User: The target is the ethyl tert-butyl ether degradation protein EthD from Helotiales, possibly just one domain: MASQEIVVTLLYPATEKFDMNYYLTSHMATVEKQFTPTGLTKWQVVKAAPDTGYSTVCHLWFKSKEAADECFASAGNIMADIPNYTDVKPVTIGGQVVGGN

The starting antibody Fv is: VH: QVQLVQSGAEVKKPGASVKVSCKASGYTFTSYQVNWVRQAPGQGLEWMGNIDPGNGNTNYNEKFKNRVTMTRDTSTSTVYMELSSLRSEDTAVYYCARDIADILAYWGQGTLVTVSS VL: DIVMTQSPDSLAVSLGERATINCKSSQSLGDEFDYFFEPTWYQQKPGQPPKLLIYWSSIRFSGVPDRFSGSGSGTDFTLTISSLQAEDVAVYYCQNDDITSATFGGGTKVEIK

Co-folded model of the target and the binder:
């Protein structure tokens, strides 16, 4: 049976206005609390290297695409919090996990 | 408390230019982009372009690229949109709107520009 | 550029009934993993600037009543007013909010039947 696990990666375009402390201690705490019961299994935040075009990258692992859809369908409060830590809209990419350790 | 207050109505002849101002208050002026959107009488909304007041960078709709110039004055928290070579089709209400994360949440009251012979 | 096409051009609905406004994009506004994609929805009453209602397809802006909801994916999007009130008479616009190529739909006028 093929794995249903997926990753949604949020890439925040380069900006001088990203409050990393708020993001890690308030925003992601809310994400973890709200999404974990519905199928978030792991999250990871990366401070991107300089001159990549991005400042922050967030990886979210979900047990399935359906779980991710359900999480984001109820994520109005989480999305409305974005202006509290940054002035940019994240770019998303995602896909099925097909390998790893 | 976010407020965008635009300059008053203008009447112009074809071939002239118009410069509309948009004064911002209630937020950090340089932190958010400002967009310009126009609306001809009885018509829909048309995006003209935006400006980042922090660095002055602009993006213009290709339709207006050769006739529009957007600038800002950080000392007065004011953005400007200048449209040159006016024609009767440019008669419209011109709006400024504050952008945050590509969302136009706050709009100025609009400035009517009438272009007539 | 992405073209946003609204339907219907006008809509007459009885007070308390559901109003449904459709917006179709000429291209998909993102793949199945794009949870922050367009459209944005605006309400405009006569003599007033547009007012933000819904952004990122389904997120209500602060102060917007619960009767307004947005949905859709791919190329097909819907604004729904679940129980029309007198103050909802307005023109509604969808927008592709890509910062470098923002475009609006043609608008949908909502009236009381």
């Amino acid at each position: 049976m093929a794995s249903q696990e997926i990753v949604v990666t949020l890439l925040y375009p380069a900006t001088e206005k990203f409050d990393m402390n708020y993001y890690l201690t308030s925003h992601m705490a809310t994400v973890e609390k709200q999404f974990t019961p519905t199928g978030l299994t792991k999250w990871q935040v990366v401070k991107a290297a300089p001159d990549t075009g991005y400042s922050t990258v967030c990886h979210l692992w979900f047990k399935s695409k359906e779980a991710a859809d359900e999480c984001f369908a109820s994520a109005g409060n989480i999305m409305a919090d974005i202006p509290n830590y940054t002035d940019v809209k994240p770019v998303t990419i995602g896909g099925q996990v097909v390998g790893g350790n | 408390q976010v407020q965008l207050v635009q300059s008053g109505a203008e009447v112009k002849k074809p071939g002239a230019s118009v410069k509309v101002s948009c004064k911002a208050s209630g937020y950090t002026f340089t932190s958010y982009q400002v967009n310009w959107v126009r609306q001809a009488p009885g018509q829909g909304l048309e995006w003209m372009g935006n400006i980042d007041p922090g660095n002055g960078n602009t993006n213009y709709n290709e339709k207006f690229k050769n006739r529009v110039t957007m600038t800002r004055d950080t000392s007065t928290s004011t953005v400007y949109m200048e449209l040159s070579s006016l024609r009767s089709e440019d008669t419209a209400v011109y709006y400024c709107a504050r952008d945050i994360a590509d969302i136009l949440a706050y709009w100025g009251q609009g400035t009517l520009v009438t272009v007539s012979s | 550029d992405i073209v946003m096409t609204q339907s219907p051009d006008s809509l007459a609905v009885s007070l308390g009934e559901r109003a449904t406004i459709n917006c179709k994009s000429s291209q998909s506004l993102g793949d199945e993993f794009d949870y922050f994609f367009e459209p944005t929805w605006y309400q405009q009453k006569p003599g007033q600037p547009p007012k933000l209602l819904i952004y990122w397809s389904s997120i209500r802006f602060s102060g917007v009543p619960d009767r307004f909801s947005g949905s859709g994916s791919g190329t097909d999007f819907t604004l729904t007013i679940s129980s029309l009130q007198a103050e909802d008479v307005a023109v509604y616009y969808c927008q592709n909010d890509d910062i470098t190529s923002a475009t609006f739909g043609g608008g949908t006028k909502v009236e009381i039947k």

Where do they meet?

Model: All structures and binding effects here are computed, not measured. Numbering is sequential along each chain; antibody residues are marked VH or VL, and unmarked residues are the target's. VL CDR-L1 lies across strands bearing Ile6, Leu10 and Thr92 and helical residues from Lys65 to Ile82. VL CDR-L2 meets Met79, while VH CDR-H3 reaches the loop holding Val88 and Lys89.

User: The first candidate combines VH Ser31→Glu, VL Tyr35→Gln and VL Phe36→Leu. The serine grazes Lys17 and Asp87, the tyrosine lies against Phe72 and hydrogen-bonds to Asp69, and the phenylalanine nestles among Leu10, Met79, Ile82 and Pro90. Will the binder engage more strongly?

Model: No, less strongly, by prediction, and it cannot be placed reliably. Removing both aromatic rings plausibly costs packing, though no mutation is tested alone.

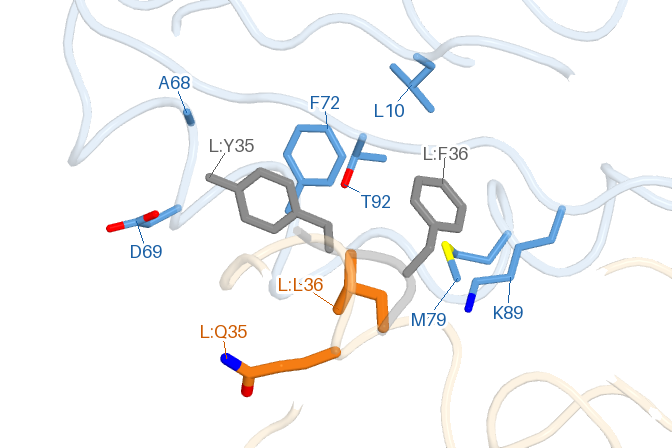
VL Phe36→Leu and VL Tyr35→Gln near Leu10, Asp69, Phe72 and Met79, with old side chains gray, new ones orange and target residues blue. Here and below, any dashes link polar atoms that lie close in one sampled model; the text goes by what most predictions agree on, which may be fewer bonds.

User: Take VH Ser31→Glu with VL Glu32→Tyr and VL Tyr55→Thr. VL Glu32 touches Lys65 and makes a backbone hydrogen bond with it; framework VL Tyr55 skims Ala80. Favourable or unfavourable?

Model: Unfavourable in the model, again with an uncertain pose. Losing an acid beside Lys65 may matter, but so might the serine mutation shared with the previous candidate.

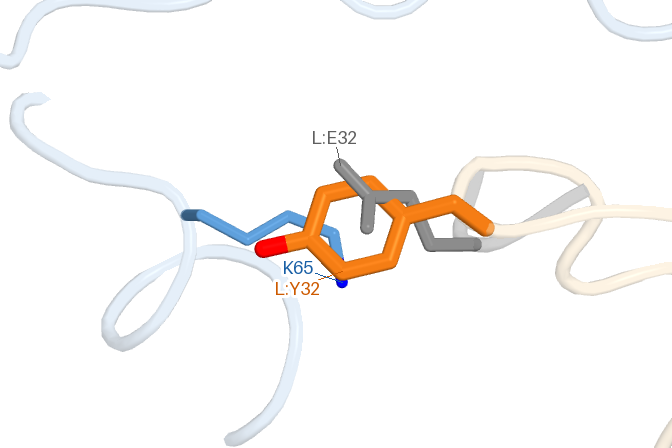
VL Glu32→Tyr beside Lys65.

User: VH Ile100, in CDR-H3, has no lasting target contact. Does VH Ile100→Arg compromise binding?

Model: No, it's a predicted improvement, and becomes the best design so far. Arginine hydrogen-bonds to the backbone of Pro83 and Thr86 and lies against Asp87. Its long reach and hydrogen-bond donors apparently outweigh losing the VL Asp34 bond to Thr92 and the VL Asp97 salt bridge to Lys89.

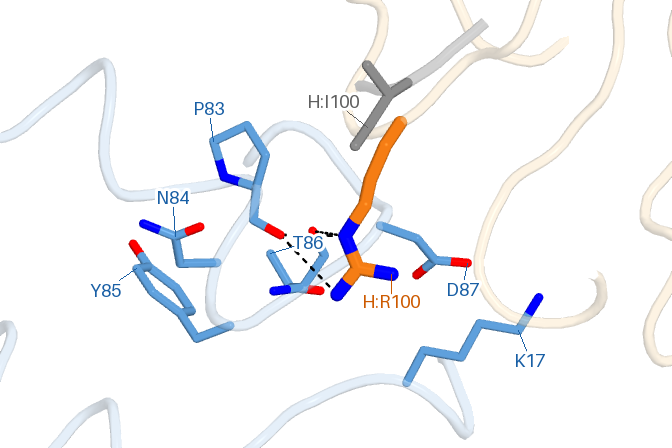
VH Ile100→Arg near Pro83, Thr86 and Asp87.

User: Does VH Arg100→Lys, replacing the group that makes those backbone bonds, hurt binding?

Model: Yes, it's expected to hurt. Lysine rests against Val88 without those bonds, so positive charge alone seems insufficient. Arginine stays.

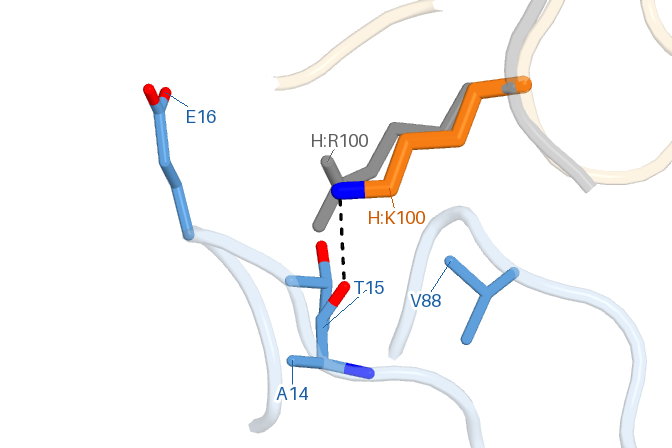
VH Arg100→Lys near Thr15, Glu16 and Val88, with the old binder laid onto the new pose.

User: VH Asp52, in CDR-H2, forms a salt bridge with Lys17 but sits near the like-charged Asp87. Is VH Asp52→Trp a good idea or a bad one?

Model: Bad idea; predicted binding drops sharply, and no dependable pose emerges. Any relief of repulsion is probably outweighed by losing the salt bridge or forcing a bulky ring into a polar spot.

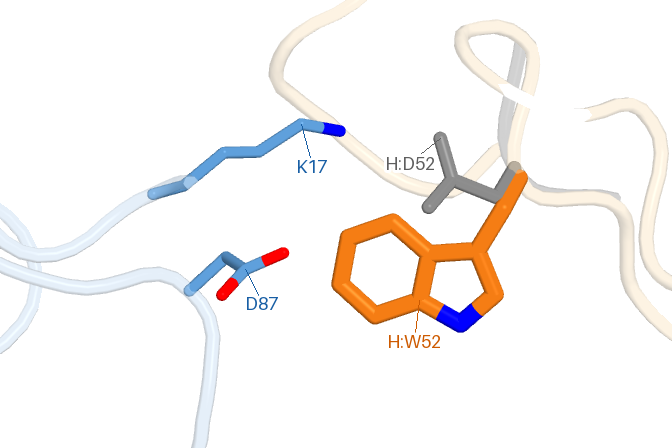
VH Asp52→Trp near Lys17 and Asp87, with the variant laid onto the earlier design's pose.

User: What happens with VH Arg100→Ser, shortening the side chain that reaches Pro83 and Thr86?

Model: Modelled binding gets weaker. Serine only brushes Asp87, and new contacts elsewhere, including the restored VL Asp97 salt bridge, don't compensate. With lysine's result, this suggests that arginine's forked tip matters.

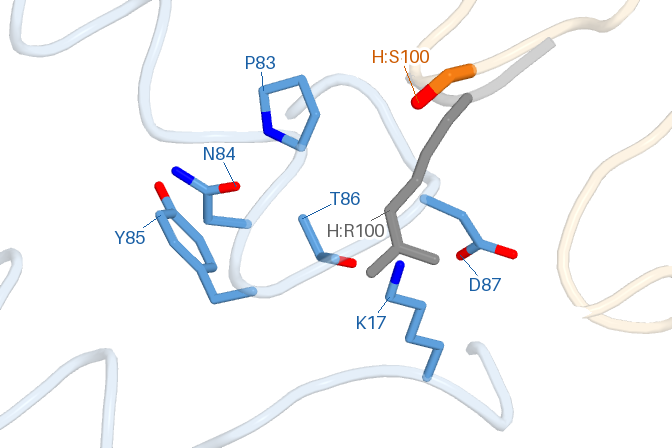
VH Arg100→Ser near Pro83, Thr86 and Asp87.

User: Consider VH Tyr32→Phe, VL Phe33→Tyr and VL Glu38→Asp. VH Tyr32 grazes Lys17, VL Phe33 covers Ile6, Lys65, Gly94 and Gly95, and VL Glu38 pairs with Lys89. Will the binder hold on more strongly?

Model: Yes, more strongly, by prediction, so all three carry forward. The new tyrosine covers the same residues, the aspartate keeps the salt bridge, and the phenylalanine has no persistent contact. These similar contacts don't explain the gain.

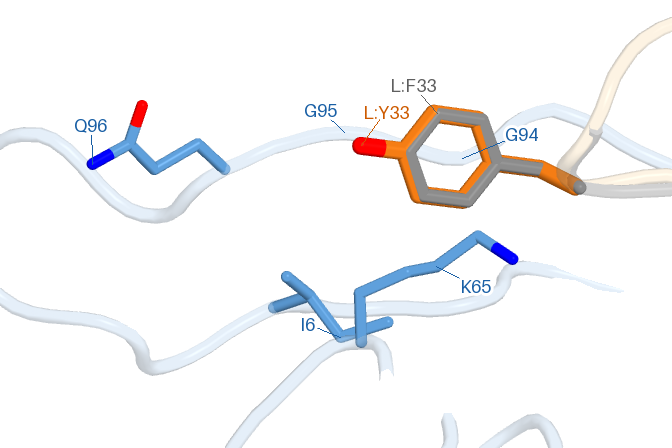
VL Phe33→Tyr against Ile6, Lys65, Gly94 and Gly95.

User: How about VH Ala101→Leu, VL Ile99→Gln and VL Thr100→Ser? The alanine touches Val88 and bonds backbone to backbone with Asp87; the CDR-L3 pair stays off the target. Favourable or unfavourable?

Model: Strongly favourable in the model, making this the best design so far. Leucine keeps the backbone bond and extends its packing to Pro83 and Asp87, while the CDR-L3 pair still makes no stable contact. VH Thr28 gains a hydrogen bond to Glu16 and VH Phe32 meets Asp87, though VH Arg100 loses its Thr86 bond. Leucine filling space is a plausible cause, but it isn't isolated.

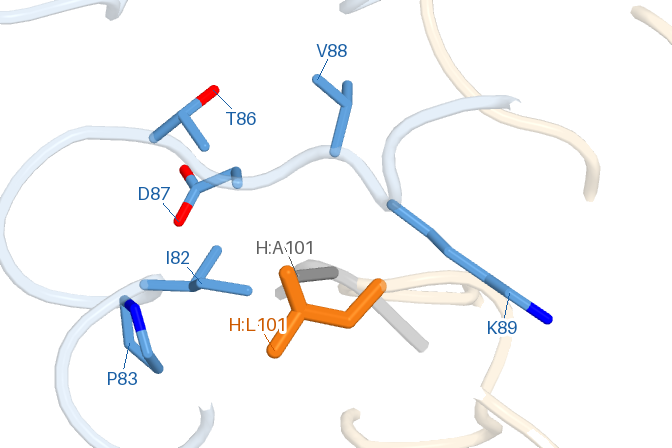
VH Ala101→Leu near Pro83, Asp87 and Val88.

User: Now VH Asp102→Gly, VL Phe36→His and VL Tyr55→Leu. The aspartate leans on Lys89, the phenylalanine fills its hydrophobic patch and makes a backbone bond with Lys89, and the tyrosine skims Met79, Ala80 and Pro83. Do these compromise binding relative to the best design so far?

Model: Yes, severely, according to the prediction. Histidine retains only Leu10 and Pro90, and the glycine and leucine lose touch with the target. A smaller, polar ring probably suits this greasy patch poorly, though the other losses may contribute.

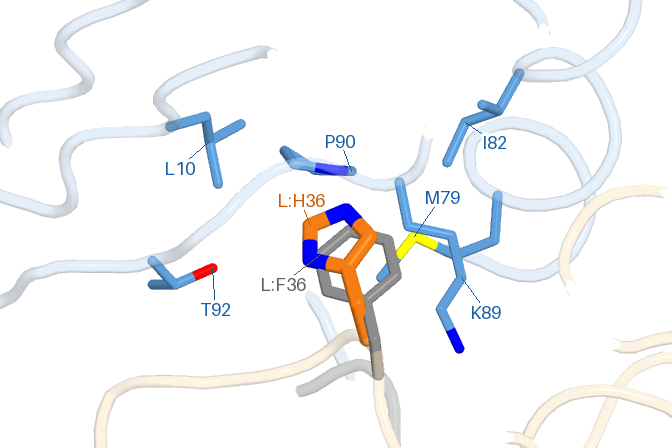
VL Phe36→His among Leu10, Met79, Ile82 and Pro90.

User: VL Glu32 now just brushes Lys65, VL Tyr35 contacts Val8 and Phe72 and bonds to Asp69, and VL Tyr55 still skims the Ala80 helix. Do VL Glu32→Arg, VL Tyr35→Val and VL Tyr55→Glu hurt?

Model: Yes, predicted binding suffers greatly, and the placement is unreliable. Arginine could repel Lys65, valine lacks tyrosine's reach and hydroxyl, and glutamate brings charge near a nonpolar surface. Any of these could be responsible.

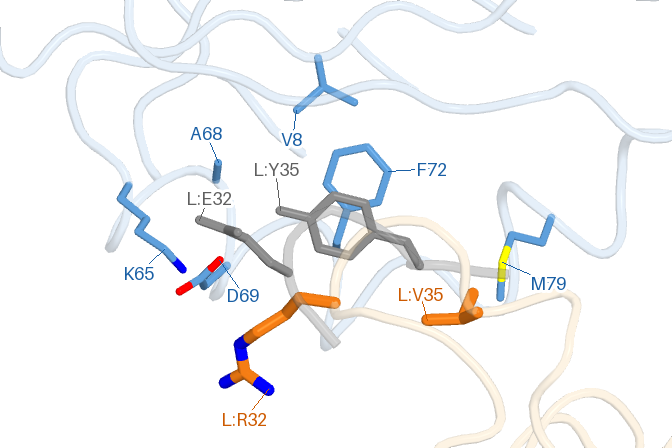
VL Tyr35→Val and VL Glu32→Arg near Val8, Lys65, Asp69 and Phe72.

User: What about VH Phe32→Ile, VH Asp102→Ala and VL Tyr55→Trp? The old residues touch Asp87, Lys89 and, lightly, the Ala80 helix, respectively. Good idea or bad?

Model: Bad idea; computed binding drops. Isoleucine keeps Asp87 and tryptophan settles against Ala80 and Pro83, but both the alanine and VL Phe36 lose their packing with Lys89. A looser hold on that lysine may outweigh the added contact.

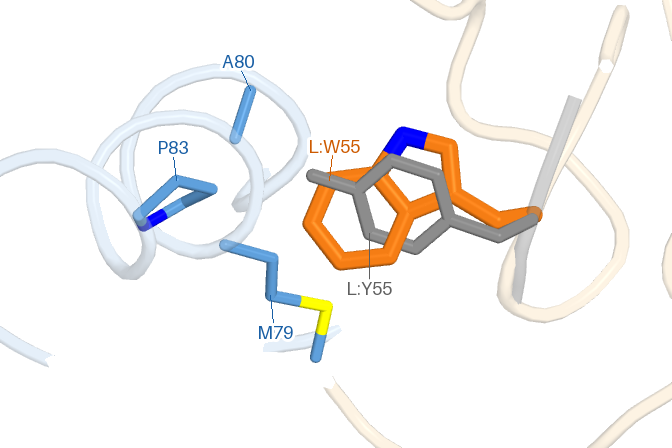
VL Tyr55→Trp beside Met79, Ala80 and Pro83.

User: What happens with VH Leu101→Met, VL Tyr35→Asn and VL Tyr55→Asp? The leucine sits against Pro83, Asp87 and Val88; the tyrosines meet Asp69 and Phe72, and the edge of the Ala80 helix.

Model: Binding is predicted to get much weaker, with no trustworthy pose. Every candidate removing the VL Tyr35 ring has lost ground, which suggests it matters, but always alongside other mutations. Methionine can't be judged separately.

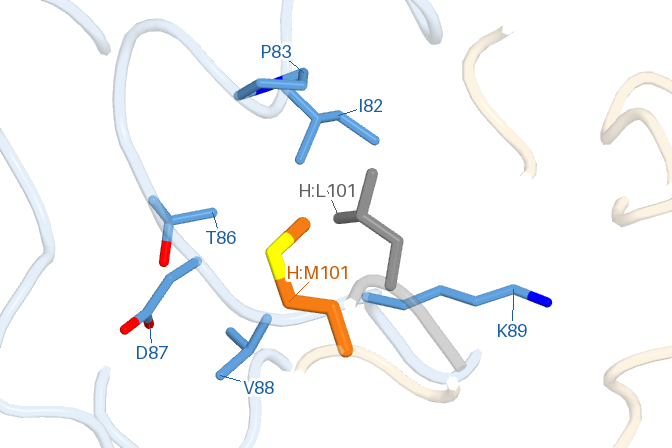
VH Leu101→Met near Pro83, Asp87 and Val88.

User: Take VH Thr28→Ile, VH Arg100→Asn and VH Leu101→Phe. The threonine bonds to Glu16, the arginine bonds to Pro83's backbone and now forms a salt bridge with Asp87, and the leucine packs alongside. Will engagement be stronger?

Model: No, far weaker in the model. Phenylalanine spreads further, reaching Ile82, Thr86 and Lys89, but isoleucine and asparagine both disengage. The extra packing apparently cannot replace the lost polar bonds, including the one from the leucine's backbone.

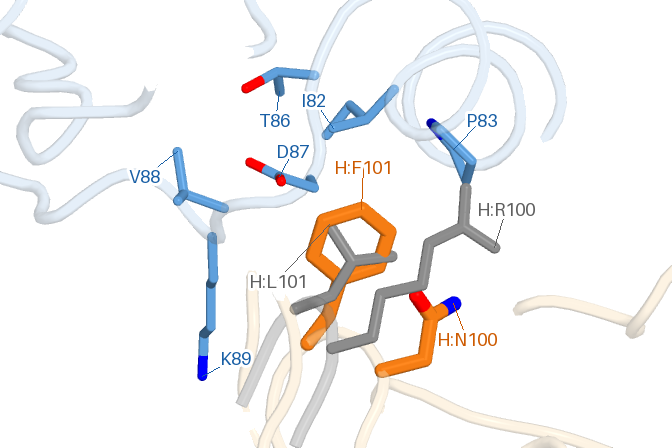
VH Leu101→Phe and VH Arg100→Asn near Pro83, Thr86, Asp87 and Val88.

User: VH Ser31, VH Ile103 and VL Phe61 currently make no consistent target contact. Are VH Ser31→Gly, VH Ile103→Val and VL Phe61→Tyr favourable or unfavourable?

Model: Favourable, by prediction, and this becomes the best design so far. The new residues also stay off the target, and VH Thr28 loses its packing against Glu16. Contacts don't explain the gain; an effect on loop shape is only a guess.

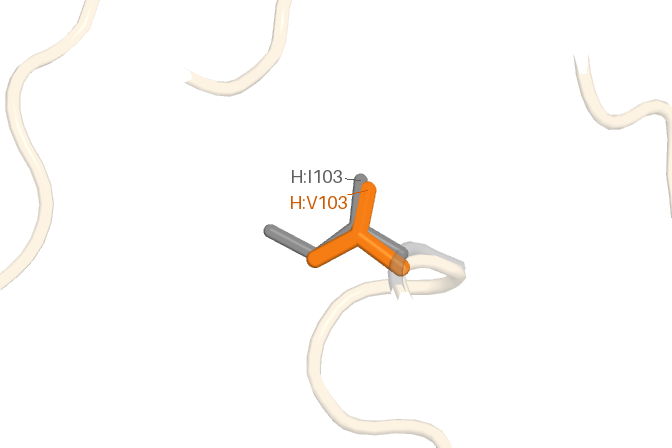
VH Ile103→Val, with no target residue close enough to draw.

User: Try VH Asp102→Gly, VL Tyr33→Phe and VL Ser100→Thr. The aspartate rests against Lys89, the tyrosine covers Val8, Lys65, Gly94 and Gly95, and the serine is clear of the target. Do they compromise binding?

Model: Yes, heavily, the model predicts. Phenylalanine keeps similar contacts, trading Val8 for Ile6, and threonine stays clear. Glycine hardly reaches Lys89, VL Phe36 stops packing against it, and VH Arg100 loses its Pro83 bond. Removing the aspartate may loosen CDR-H3, although no candidate tests that alone.

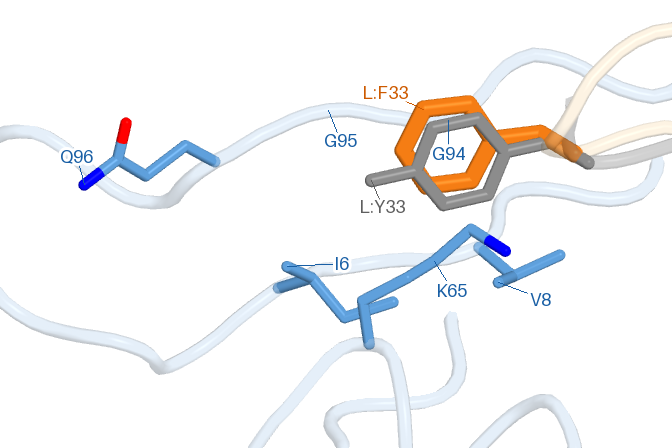
VL Tyr33→Phe near Ile6, Val8, Lys65, Gly94 and Gly95.

User: Which design is best overall?

Model: The one that adds VH Gly31, VH Val103 and VL Tyr61 to the earlier gains. It is predicted to bind far better than the start, with a confidently modelled interface: VH: QVQLVQSGAEVKKPGASVKVSCKASGYTFTGFQVNWVRQAPGQGLEWMGNIDPGNGNTNYNEKFKNRVTMTRDTSTSTVYMELSSLRSEDTAVYYCARDRLDVLAYWGQGTLVTVSS VL: DIVMTQSPDSLAVSLGERATINCKSSQSLGDEYDYFFDPTWYQQKPGQPPKLLIYWSSIRYSGVPDRFSGSGSGTDFTLTISSLQAEDVAVYYCQNDDQSSATFGGGTKVEIK

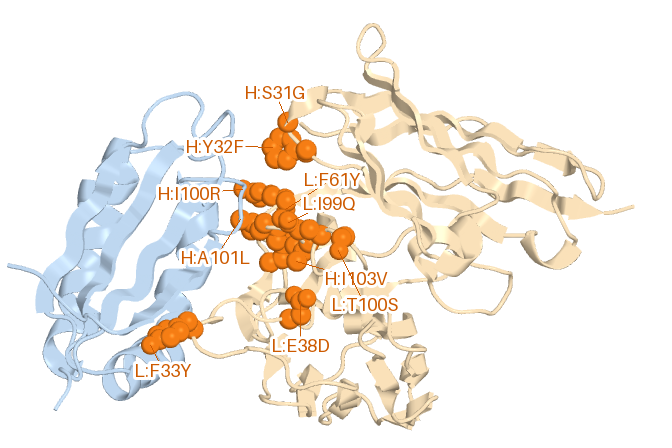
The final complex, with the target pale blue, the binder pale orange and side chains differing from the start as orange spheres.

User: What does this target want from a binder?

Model: The predictions favour aromatic rings in CDR-L1: VL Tyr33 over Gly94 and Gly95, VL Tyr35 against Phe72 and bonded to Asp69, and VL Phe36 among Leu10, Met79, Ile82 and Pro90. VL Trp56 and VL Ile59 add hydrophobic cover around Met79.

In CDR-H3, they favour VH Arg100 for Pro83's backbone and Asp87, the best-isolated preference, with nonpolar VH Leu101 against Pro83 and Val88, and VH Asp102 beside Lys89. VH Thr28 supplies a hydroxyl near Glu16.

They argue against lysine or serine at VH position 100 and tryptophan in place of VH Asp52. Less certainly, since those mutations come in groups, they discourage shrinking the CDR-L1 rings, replacing VL Glu32 or VL Tyr55, and trimming VH Asp102.